A minibinder against a bacterial family 19 glycoside hydrolase

The starting design is a helical minibinder of 67 residues that lays its second and third helices against a bacterial protein containing a glycoside hydrolase family 19 catalytic domain. All structures and outcomes described here are computed predictions, and none has been checked by experiment.

Target sequence: MSKINRKFFFDVVRNQLFNGKLSQQQIQGMTRILDRWENHHLMDDDRWLAYMLATAYHETDKKMWPIEEYGKGKGKPYGVPDPQTKKVYYGRGLVQITWKHNYEKLGKALGVDLVNNPDLALDLNISIRIMFYGMINGSFTGKKLGDYFNAAKEDWINARRIINALDKANIIADHAKKFYSAISYTTG

Starting binder: MKKELLKKFKEAKKILKEYASKSGYFKSLYEYYLRIEKTGDYSEEKLKIAIEEFEKYYNNQDDFLGN

Modelled complex:
Amino acid sequence: MSKINRKFFFDVVRNQLFNGKLSQQQIQGMTRILDRWENHHLMDDDRWLAYMLATAYHETDKKMWPIEEYGKGKGKPYGVPDPQTKKVYYGRGLVQITWKHNYEKLGKALGVDLVNNPDLALDLNISIRIMFYGMINGSFTGKKLGDYFNAAKEDWINARRIINALDKANIIADHAKKFYSAISYTTG
Amino acid sequence: MKKELLKKFKEAKKILKEYASKSGYFKSLYEYYLRIEKTGDYSEEKLKIAIEEFEKYYNNQDDFLGN
């Protein structure tokens, strides 16, 4: 598998998406996402990678690191402690996973007890696995990356339906196209 | 305004009950509605939030049914 040209990638995104500056955390978060992409050989459509990067960019307020939702779910329907676990399943991680049923579904898929330990969704490795698995397999809405990006289709707008209906679909599509322009490969 | 919100809440609850077996989103929101009823906490803020979340799932049910 060819390797992503990391210098070119970071030069482009720094200019196009991060106003000329990248923090160590942003670099580390994106590096780990690119590492997973390169090491999981079933994925060769760069538009999938670009859209996942744009989703993380939007959901983390550009931090590219797993974050807690501001307010920790206060006032939200999903922000009430579960009667059994006493945990709250507010937005966490690169995709801001919410609701107990999603924590349970992704936890089972990954072999990680997210229901009893929802803060594990803030671990960088686990958060990346949630994003990749959930968006590739349609865990959140039944819609998946392959529905919008394949040999017959390139739908940057409706790909938002993988996560959250069409909320902010146009701006995330714009970000995804910028990430896509930053992906290139070295031969060695 | 609160009377209209209560009407929408009760109408939404009927739909949520019907759809709860088909979707984790509709089931989870239905349980939230039941909690509001059990506590009697029908504040205008809580009703607006409950209805907003219902409309998100219901108006986009192709995205939220079956999951």
């Amino acid at each position: 598998m060819s390797k992503i040209n990391r210098k070119f990638f970071f030069d482009v995104v720094r200019n196009q998406l991060f106003n000329g500056k990248l923090s160590q955390q942003q670099i580390q978060g994106m590096t780990r996402i690119l590492d997973r992409w390169e090491n999981h050989h079933l994925m060769d459509d760069d538009r999938w990678l670009a859209y996942m990067l744009a989703t993380a960019y939007h959901e983390t307020d550009k931090k590219m690191w797993p974050i807690e939702e501001y307010g920790k779910g206060k006032g939200k329907p999903y922000g009430v402690p579960d009667p059994q676990t006493k945990k709250v399943y507010y937005g966490r991680g690169l995709v801001q996973i919410t609701w107990k049923h999603n924590y349970e579904k992704l936890g089972k898929a990954l072999g990680v007890d997210l229901v009893n330990n929802p803060d594990l969704a803030l671990d960088l490795n686990i958060s990346i696995r949630i994003m990749f698995y959930g968006m590739i397999n349609g865990s959140f809405t039944g819609k998946k990356l392959g529905d919008y990006f394949n040999a017959a289709k390139e739908d940057w707008i409706n790909a938002r339906r993988i996560i959250n209906a069409l909320d902010k679909a146009n701006i995330i599509a714009d970000h995804a196209k910028k990430f896509y322009s930053a992906i290139s490969y070295t031969t060695g | 305004m609160k009377k209209e919100l209560l009407k929408k809440f009760k109408e939404a609850k009927k739909i949520l009950k019907e759809y709860a077996s088909k979707s984790g989103y509709f089931k989870s929101l239905y349980e939230y509605y039941l909690r509001i009823e059990k506590t009697g906490d029908y504040s205008e803020e809580k009703l607006k939030i409950a209805i907003e979340e219902f409309e998100k799932y219901y108006n986009n049910q192709d995205d939220f049914l079956g999951n």

On the binder's second helix, Tyr25 and Ser28 settle around target Trp99 and His101, while Leu29, Tyr32 and Arg35 cover a patch formed by target Pro77 and Val80. The third helix runs from that patch past target Trp99 toward Asn164 and Arg161. Each round mutates the current lead, meaning the best design so far, and is judged against it.

The first round pairs p.Arg35Tyr with p.Lys56Ser. Binder Arg35 rests on target Val80, and Lys56, on the third helix, hydrogen bonds to target Asn164. Given both mutations, the model expects improved binding, and the variant becomes the current lead. Tyr35 stays on the valine, whereas Ser56 has no lasting contact. Elsewhere, binder Asp63 and Asn67 gain contacts with target Thr141, and binder Tyr57 stops packing against target Trp99. An aromatic ring may suit the nonpolar valine better than arginine does, but neither mutation can be credited alone.

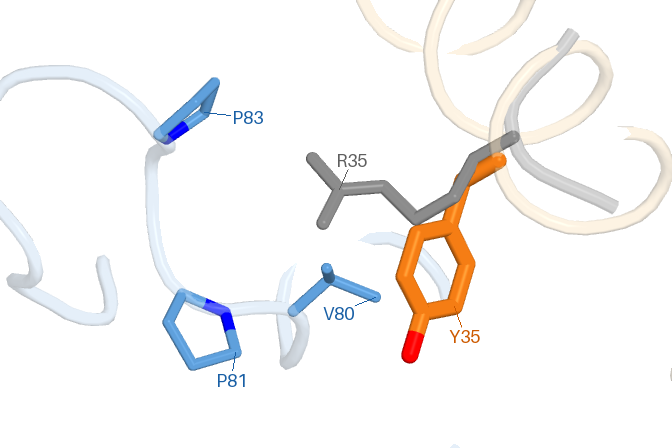
Mutation p.Arg35Tyr near target Val80, Pro81 and Pro83, with the old side chain gray, the new one orange and target residues blue. Here and below, any dashes link polar atoms that lie close in one sampled model; the text follows the consensus of the predictions, so the two can differ.

Round two makes p.Ser23Gly in the loop before the second helix, where the serine has no regular contact with the target. The modeled complex suggests that this greatly loosens binding, and no reliable placement emerges. Contacts do not explain the result, though a more flexible loop might position the helix less well.

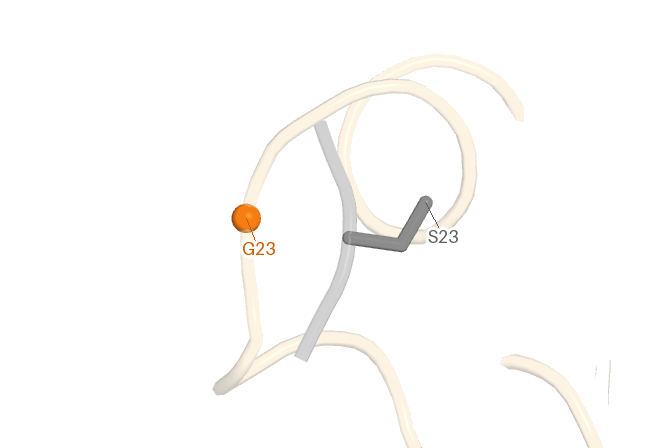
Mutation p.Ser23Gly laid onto the earlier pose, with no target residue close enough to draw.

In round three, p.Tyr25Leu replaces a ring that lies against target Trp99, His101 and Phe140 and hydrogen bonds to Asn102 and the Phe140 backbone. The variant is predicted to be a severely compromised binder, without a dependable pose. Leucine remains hydrophobic but lacks the flat ring and hydroxyl that this partly polar site probably requires.

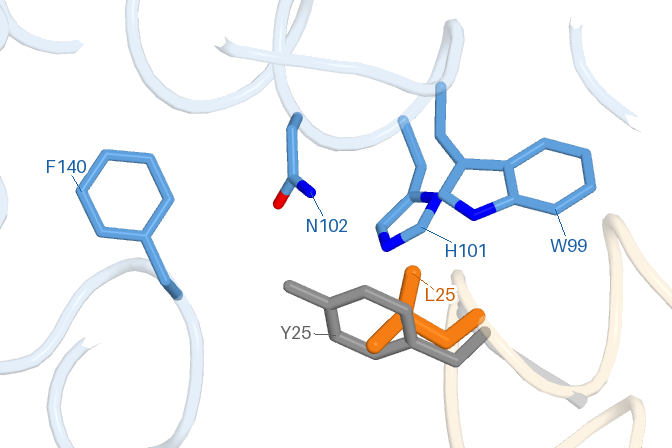
Mutation p.Tyr25Leu on the earlier pose, with target Trp99, His101, Asn102 and Phe140.

Round four brings p.Asp63Pro to the third helix. In the current lead, this aspartate touches target Thr141 and forms salt bridges with target Lys143 and Arg161. If the mutation were made, binding would be expected to suffer badly. The model cannot place the variant with confidence, plausibly because proline both removes the charge and disturbs the helix.

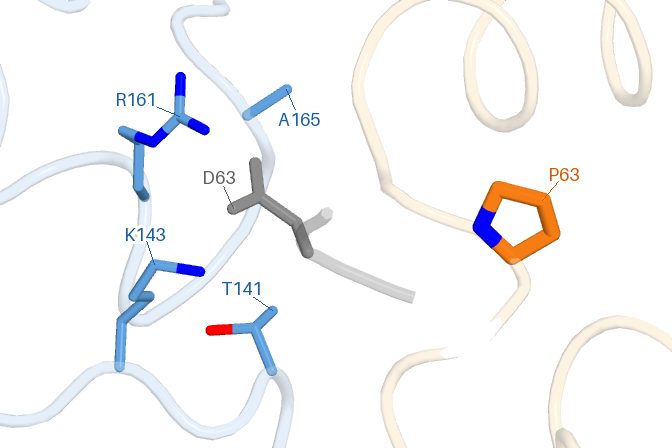
Mutation p.Asp63Pro on the earlier pose, with target Thr141, Lys143, Arg161 and Ala165.

Round five tests p.Ser28Val, at a serine that nestles against target Trp99 and hydrogen bonds to His101. With valine introduced, predicted affinity falls steeply, and the binder's position becomes uncertain. The branched side chain cannot make that hydrogen bond and may crowd the target's rings.

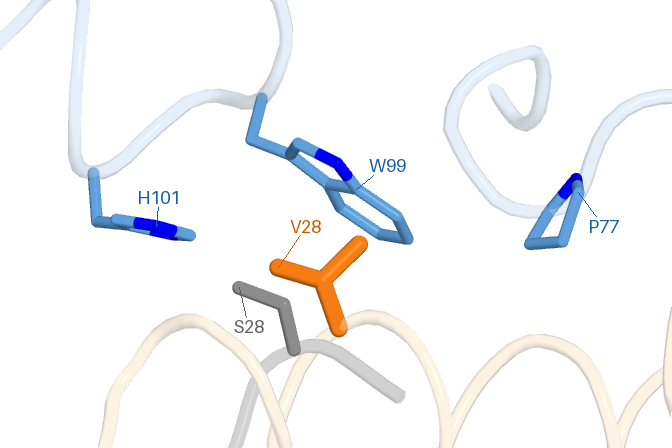
Mutation p.Ser28Val beside target Pro77, Trp99 and His101.

Round six combines p.Ser28Tyr, at the same serine, with p.Tyr32Leu, at a ring covering target Pro77 and Val80. When both are made, computed binding goes down sharply, leaving no trustworthy pose. Excess bulk at binder position 28, reduced coverage at position 32, or both could be responsible.

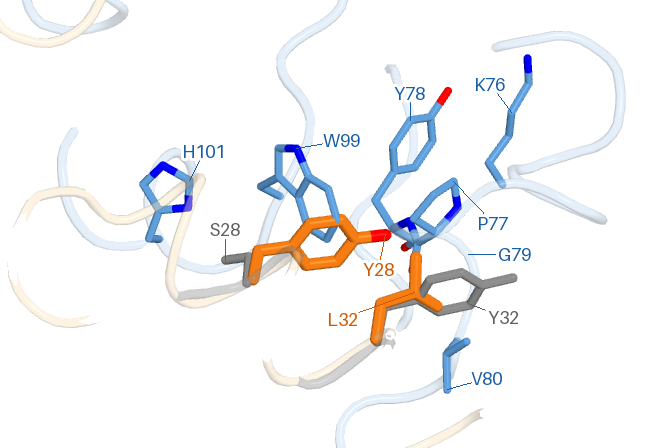
Mutations p.Ser28Tyr and p.Tyr32Leu on the earlier pose, near target Pro77, Val80, Trp99 and His101.

Round seven reverses a charge on the first helix with p.Lys14Glu, at a lysine with no steady partner on the target. Given this mutation, the model expects essentially unaltered binding, and it is not carried forward. The glutamate also stays clear of the target, which probably explains the tolerance, although binder Tyr57 regains its packing against target Trp99.

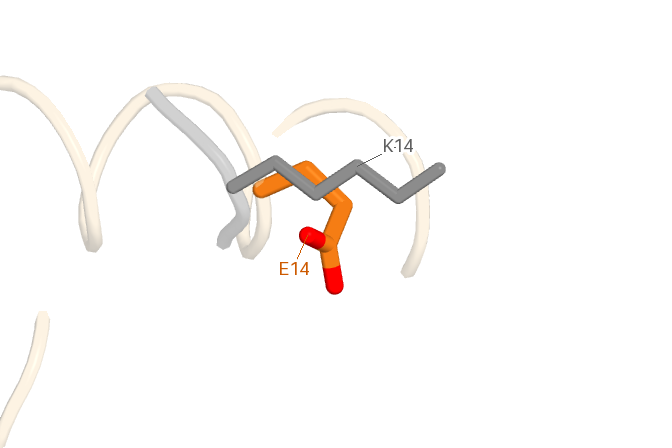
Mutation p.Lys14Glu, with no target residue near enough to show.

In round eight, p.Glu53Gly removes a third-helix side chain that leans on target Pro77. Modeling suggests much looser binding than in the current lead, with no settled arrangement of the two proteins. Glycine likely leaves the proline less covered and also makes the helix less stable.

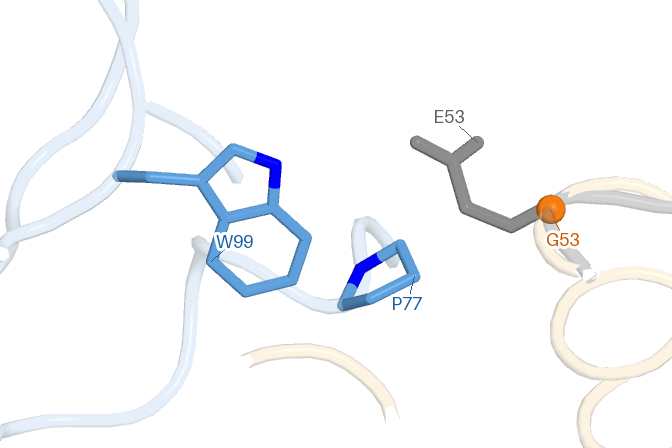
Mutation p.Glu53Gly on the earlier pose, with target Pro77 and Trp99.

Round nine applies p.Tyr25Ala to the tyrosine seated among target Trp99, His101 and Phe140. In the model, the variant behaves as a far poorer binder and finds no convincing pose. A methyl group presumably cannot span the space that the ring fills, and it offers no hydrogen bond.

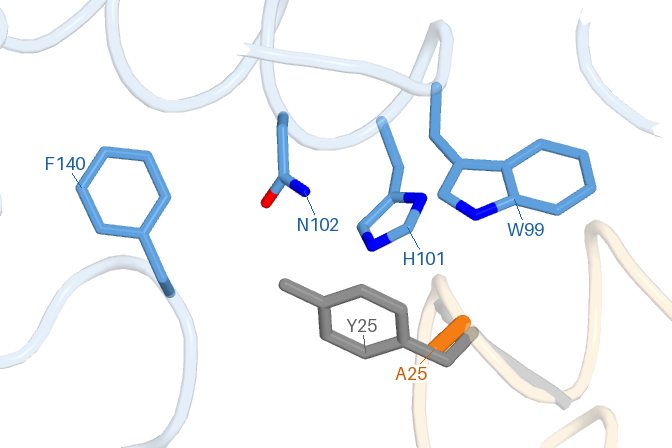
Mutation p.Tyr25Ala on the earlier pose, with target Trp99, His101, Asn102 and Phe140.

Round ten makes p.Tyr25Thr, keeping a hydroxyl at the position that bonds to target Asn102 and the Phe140 backbone. Were this mutation made, binding is predicted to be heavily compromised, and no reliable complex is obtained. A hydroxyl alone seems insufficient without the ring's reach and packing surface.

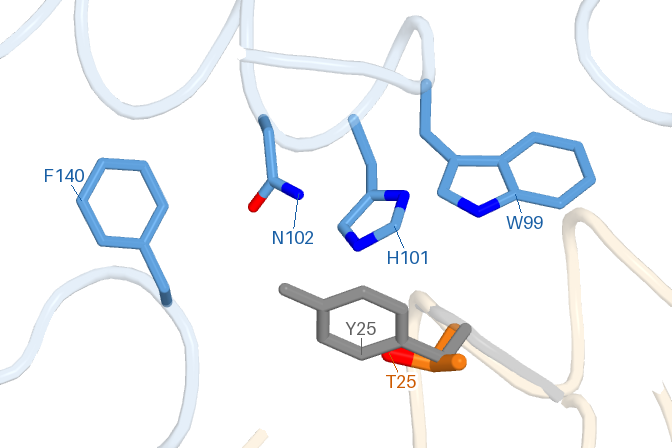
Mutation p.Tyr25Thr on the earlier pose, with target Trp99, His101, Asn102 and Phe140.

In round eleven, p.Leu29Phe enlarges a second-helix residue that sits on target Pro77. With phenylalanine introduced, computed affinity drops a long way. The ring keeps that contact and reaches target Trp99, while binder Glu53 gains a salt bridge to target Lys76 and binder Tyr57 packs against the tryptophan. However, binder Ser28 loses its hydrogen bond to target His101, and binder Ile49 leaves the proline. The larger residue may win its contacts by displacing well-seated neighbors.

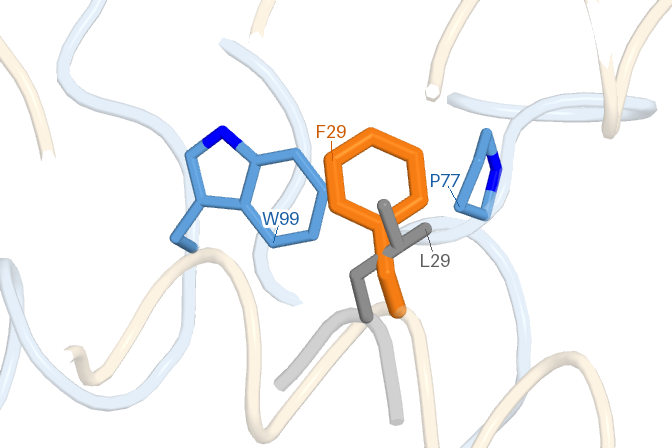
Mutation p.Leu29Phe beside target Pro77 and Trp99.

Round twelve uses p.Asp63Glu to lengthen the acid that pairs with target Lys143 and Arg161. When this is done, predicted binding goes down greatly. Glu63 retains the contacts with target Thr141 and Arg161 but loses the bridge to Lys143, and the backbone hydrogen bond from binder Asp62 to that lysine also disappears. The site appears to depend on the placement of the charge as well as its sign.

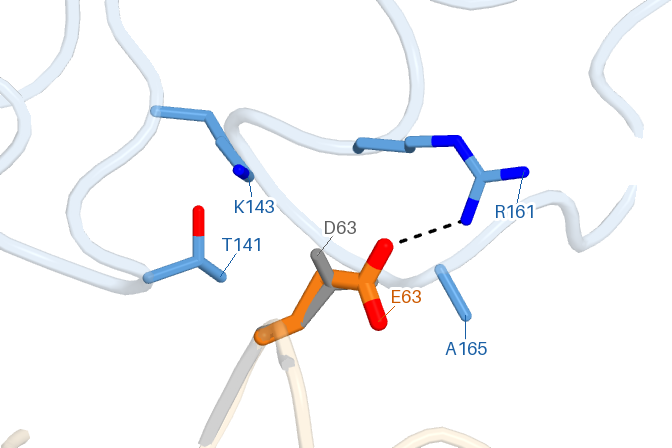
Mutation p.Asp63Glu beside target Thr141, Lys143, Arg161 and Ala165.

Round thirteen joins p.Tyr25Leu, in the target's aromatic cluster, to p.Asn60Val, at a third-helix residue touching target Ala165. Given the pair, the model expects greatly diminished binding and offers no secure pose. The leucine alone already has such an effect, so little can be learned about the valine.

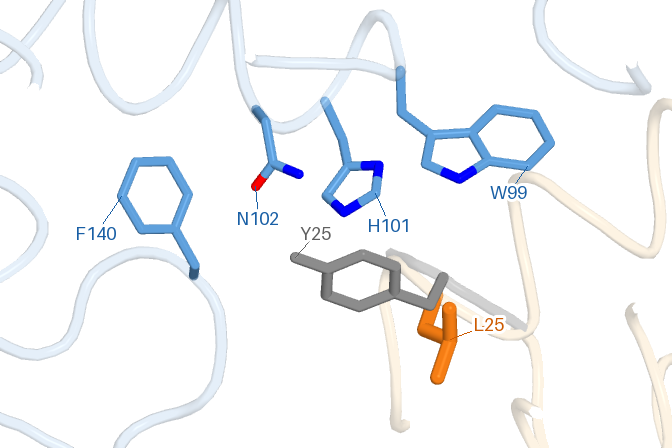
Mutation p.Tyr25Leu from this pair on the earlier pose, with target Trp99, His101, Asn102 and Phe140.

Round fourteen makes p.Gly24Pro and p.Asn67Arg. In the current lead, Gly24 only grazes target His101, while the terminal Asn67 lies against target Phe140 and Thr141 and hydrogen bonds to the backbone of Thr141 and Gly142. The modeled complex suggests that the pair loosens binding considerably. Pro24 now presses on the histidine, but Arg67 keeps only the packing against the threonine. Binder Asp62 also loses its bond to target Lys143, and binder Asp63 parts from target Thr141. A disrupted polar network is a plausible cause, though the proline may contribute.

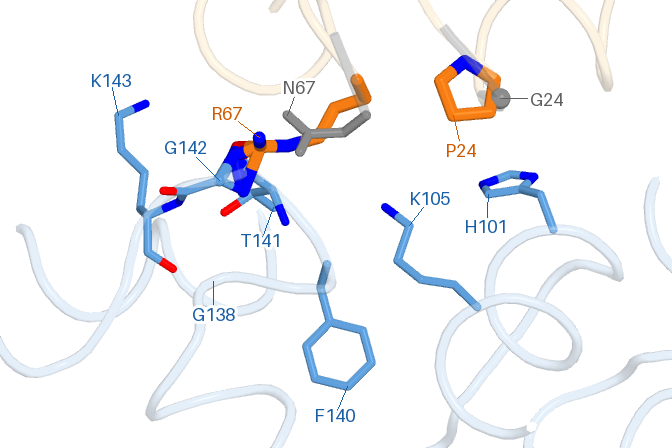
Mutations p.Gly24Pro and p.Asn67Arg near target His101, Phe140, Thr141, Gly142 and Lys143.

In round fifteen, p.Tyr57Arg replaces a third-helix tyrosine that hydrogen bonds to target Trp99. The variant is computed to be a much weaker binder, with no well-defined placement. A flexible, charged chain probably cannot reproduce the way a rigid ring presents its hydroxyl to the tryptophan.

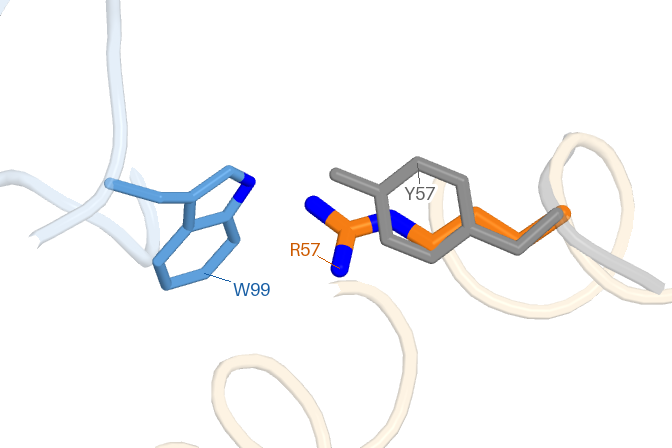
Mutation p.Tyr57Arg on the earlier pose, with target Trp99.

Round sixteen makes p.Ser56His, at the serine that has lacked a steady contact since the first round. If this mutation were made, binding would be expected to improve, and the variant becomes the current lead. His56 hydrogen bonds to target Asn164, as the original lysine does in the starting design. Binder Tyr57 again packs against target Trp99, though binder Ser28 loses its bond to target His101. Histidine likely supplies the reach that serine lacks.

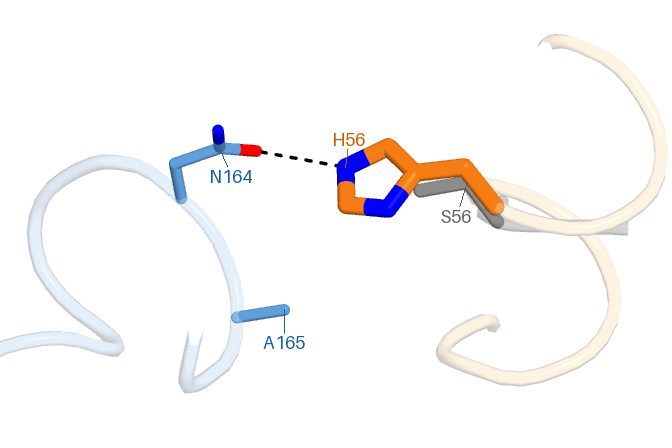
Mutation p.Ser56His beside target Asn164 and Ala165.

Round seventeen tests p.Glu53Phe, at the glutamate whose contact is with target Pro77. With phenylalanine introduced, predicted affinity rises greatly, and this variant takes over as the current lead. The ring lies against target Lys76, Pro77, Tyr78 and Trp99, and the bond between binder Ser28 and target His101 returns. This largely nonpolar surface probably suits a broad aromatic side chain much better than a carboxylate, which is costly to bury.

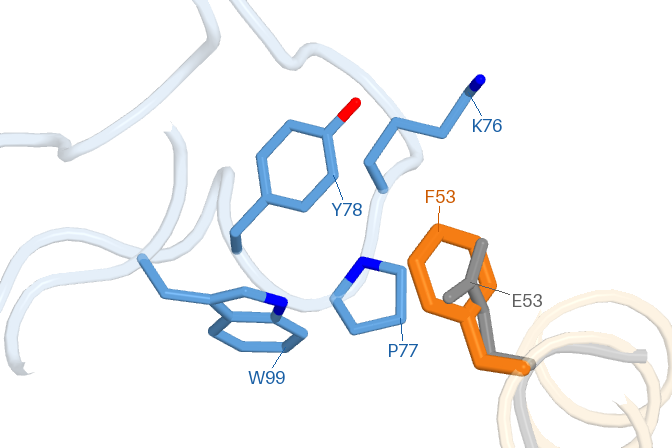
Mutation p.Glu53Phe beside target Lys76, Pro77, Tyr78 and Trp99.

Round eighteen combines p.Ser28Asp and p.Leu29Gly, changing the serine beside target Trp99 and His101 and the leucine on target Pro77. When both are made, modeled binding goes down sharply, and the current lead stands. The binder shifts to another site, where Asp28 makes a backbone hydrogen bond with target Asn5 and Gly29 just brushes target Phe8. Binder Phe53 loses target Lys76 and Tyr78. A charge in a tight space, the loss of leucine packing, or both may disfavor the original site.

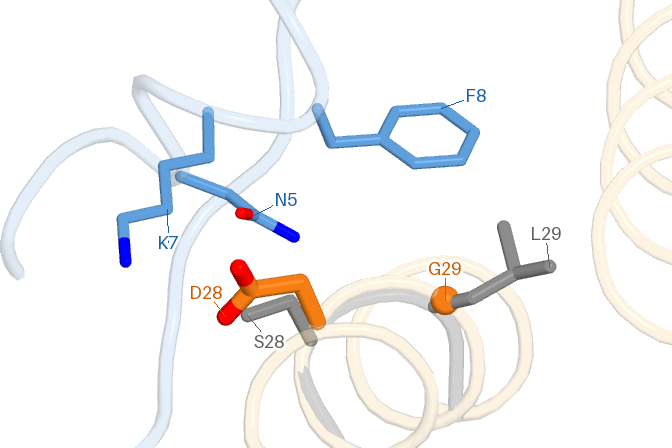
Mutations p.Ser28Asp and p.Leu29Gly near target Asn5, Lys7 and Phe8, with the old binder laid onto the new pose.

The best design overall carries p.Arg35Tyr, p.Glu53Phe and p.Lys56His, the last reached by way of serine. It is predicted to bind far better than the starting design, and its interface is modeled with confidence.

Final binder: MKKELLKKFKEAKKILKEYASKSGYFKSLYEYYLYIEKTGDYSEEKLKIAIEFFEHYYNNQDDFLGN

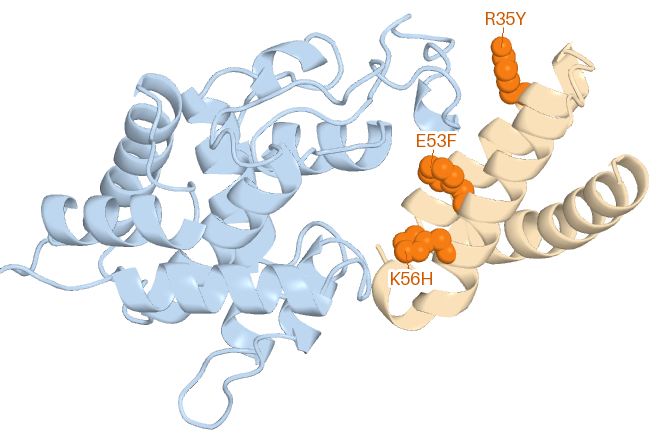
The final complex, with the target pale blue, the binder pale orange and side chains that differ from the start as orange spheres.

The predictions favor a binder that surrounds target Trp99 and Pro77 with well-fitted aromatic and nonpolar side chains. On the binder, that means tyrosine at position 25 for both packing and hydrogen bonds, phenylalanine at 53 to span the proline and tryptophan, and tyrosine at 57. Among these rings, a small polar serine at 28 and a moderately sized leucine at 29 fare best. Toward the edges, the predictions favor histidine at 56 to reach target Asn164 and aspartate at 63 to pair with target Lys143 and Arg161. Binder Tyr32 and Tyr35 cover target Val80, and binder Asn67 bonds to the target backbone, though none of these positions is tested alone.

The predictions disfavor trading the tyrosines at binder positions 25 and 57 for the nonaromatic residues tried, adding bulk at 28 or 29, lengthening the acid at 63 or replacing it with proline, and placing glycine at 23 or 53. Added contact appears to help where there is room for it and the neighboring interactions largely survive.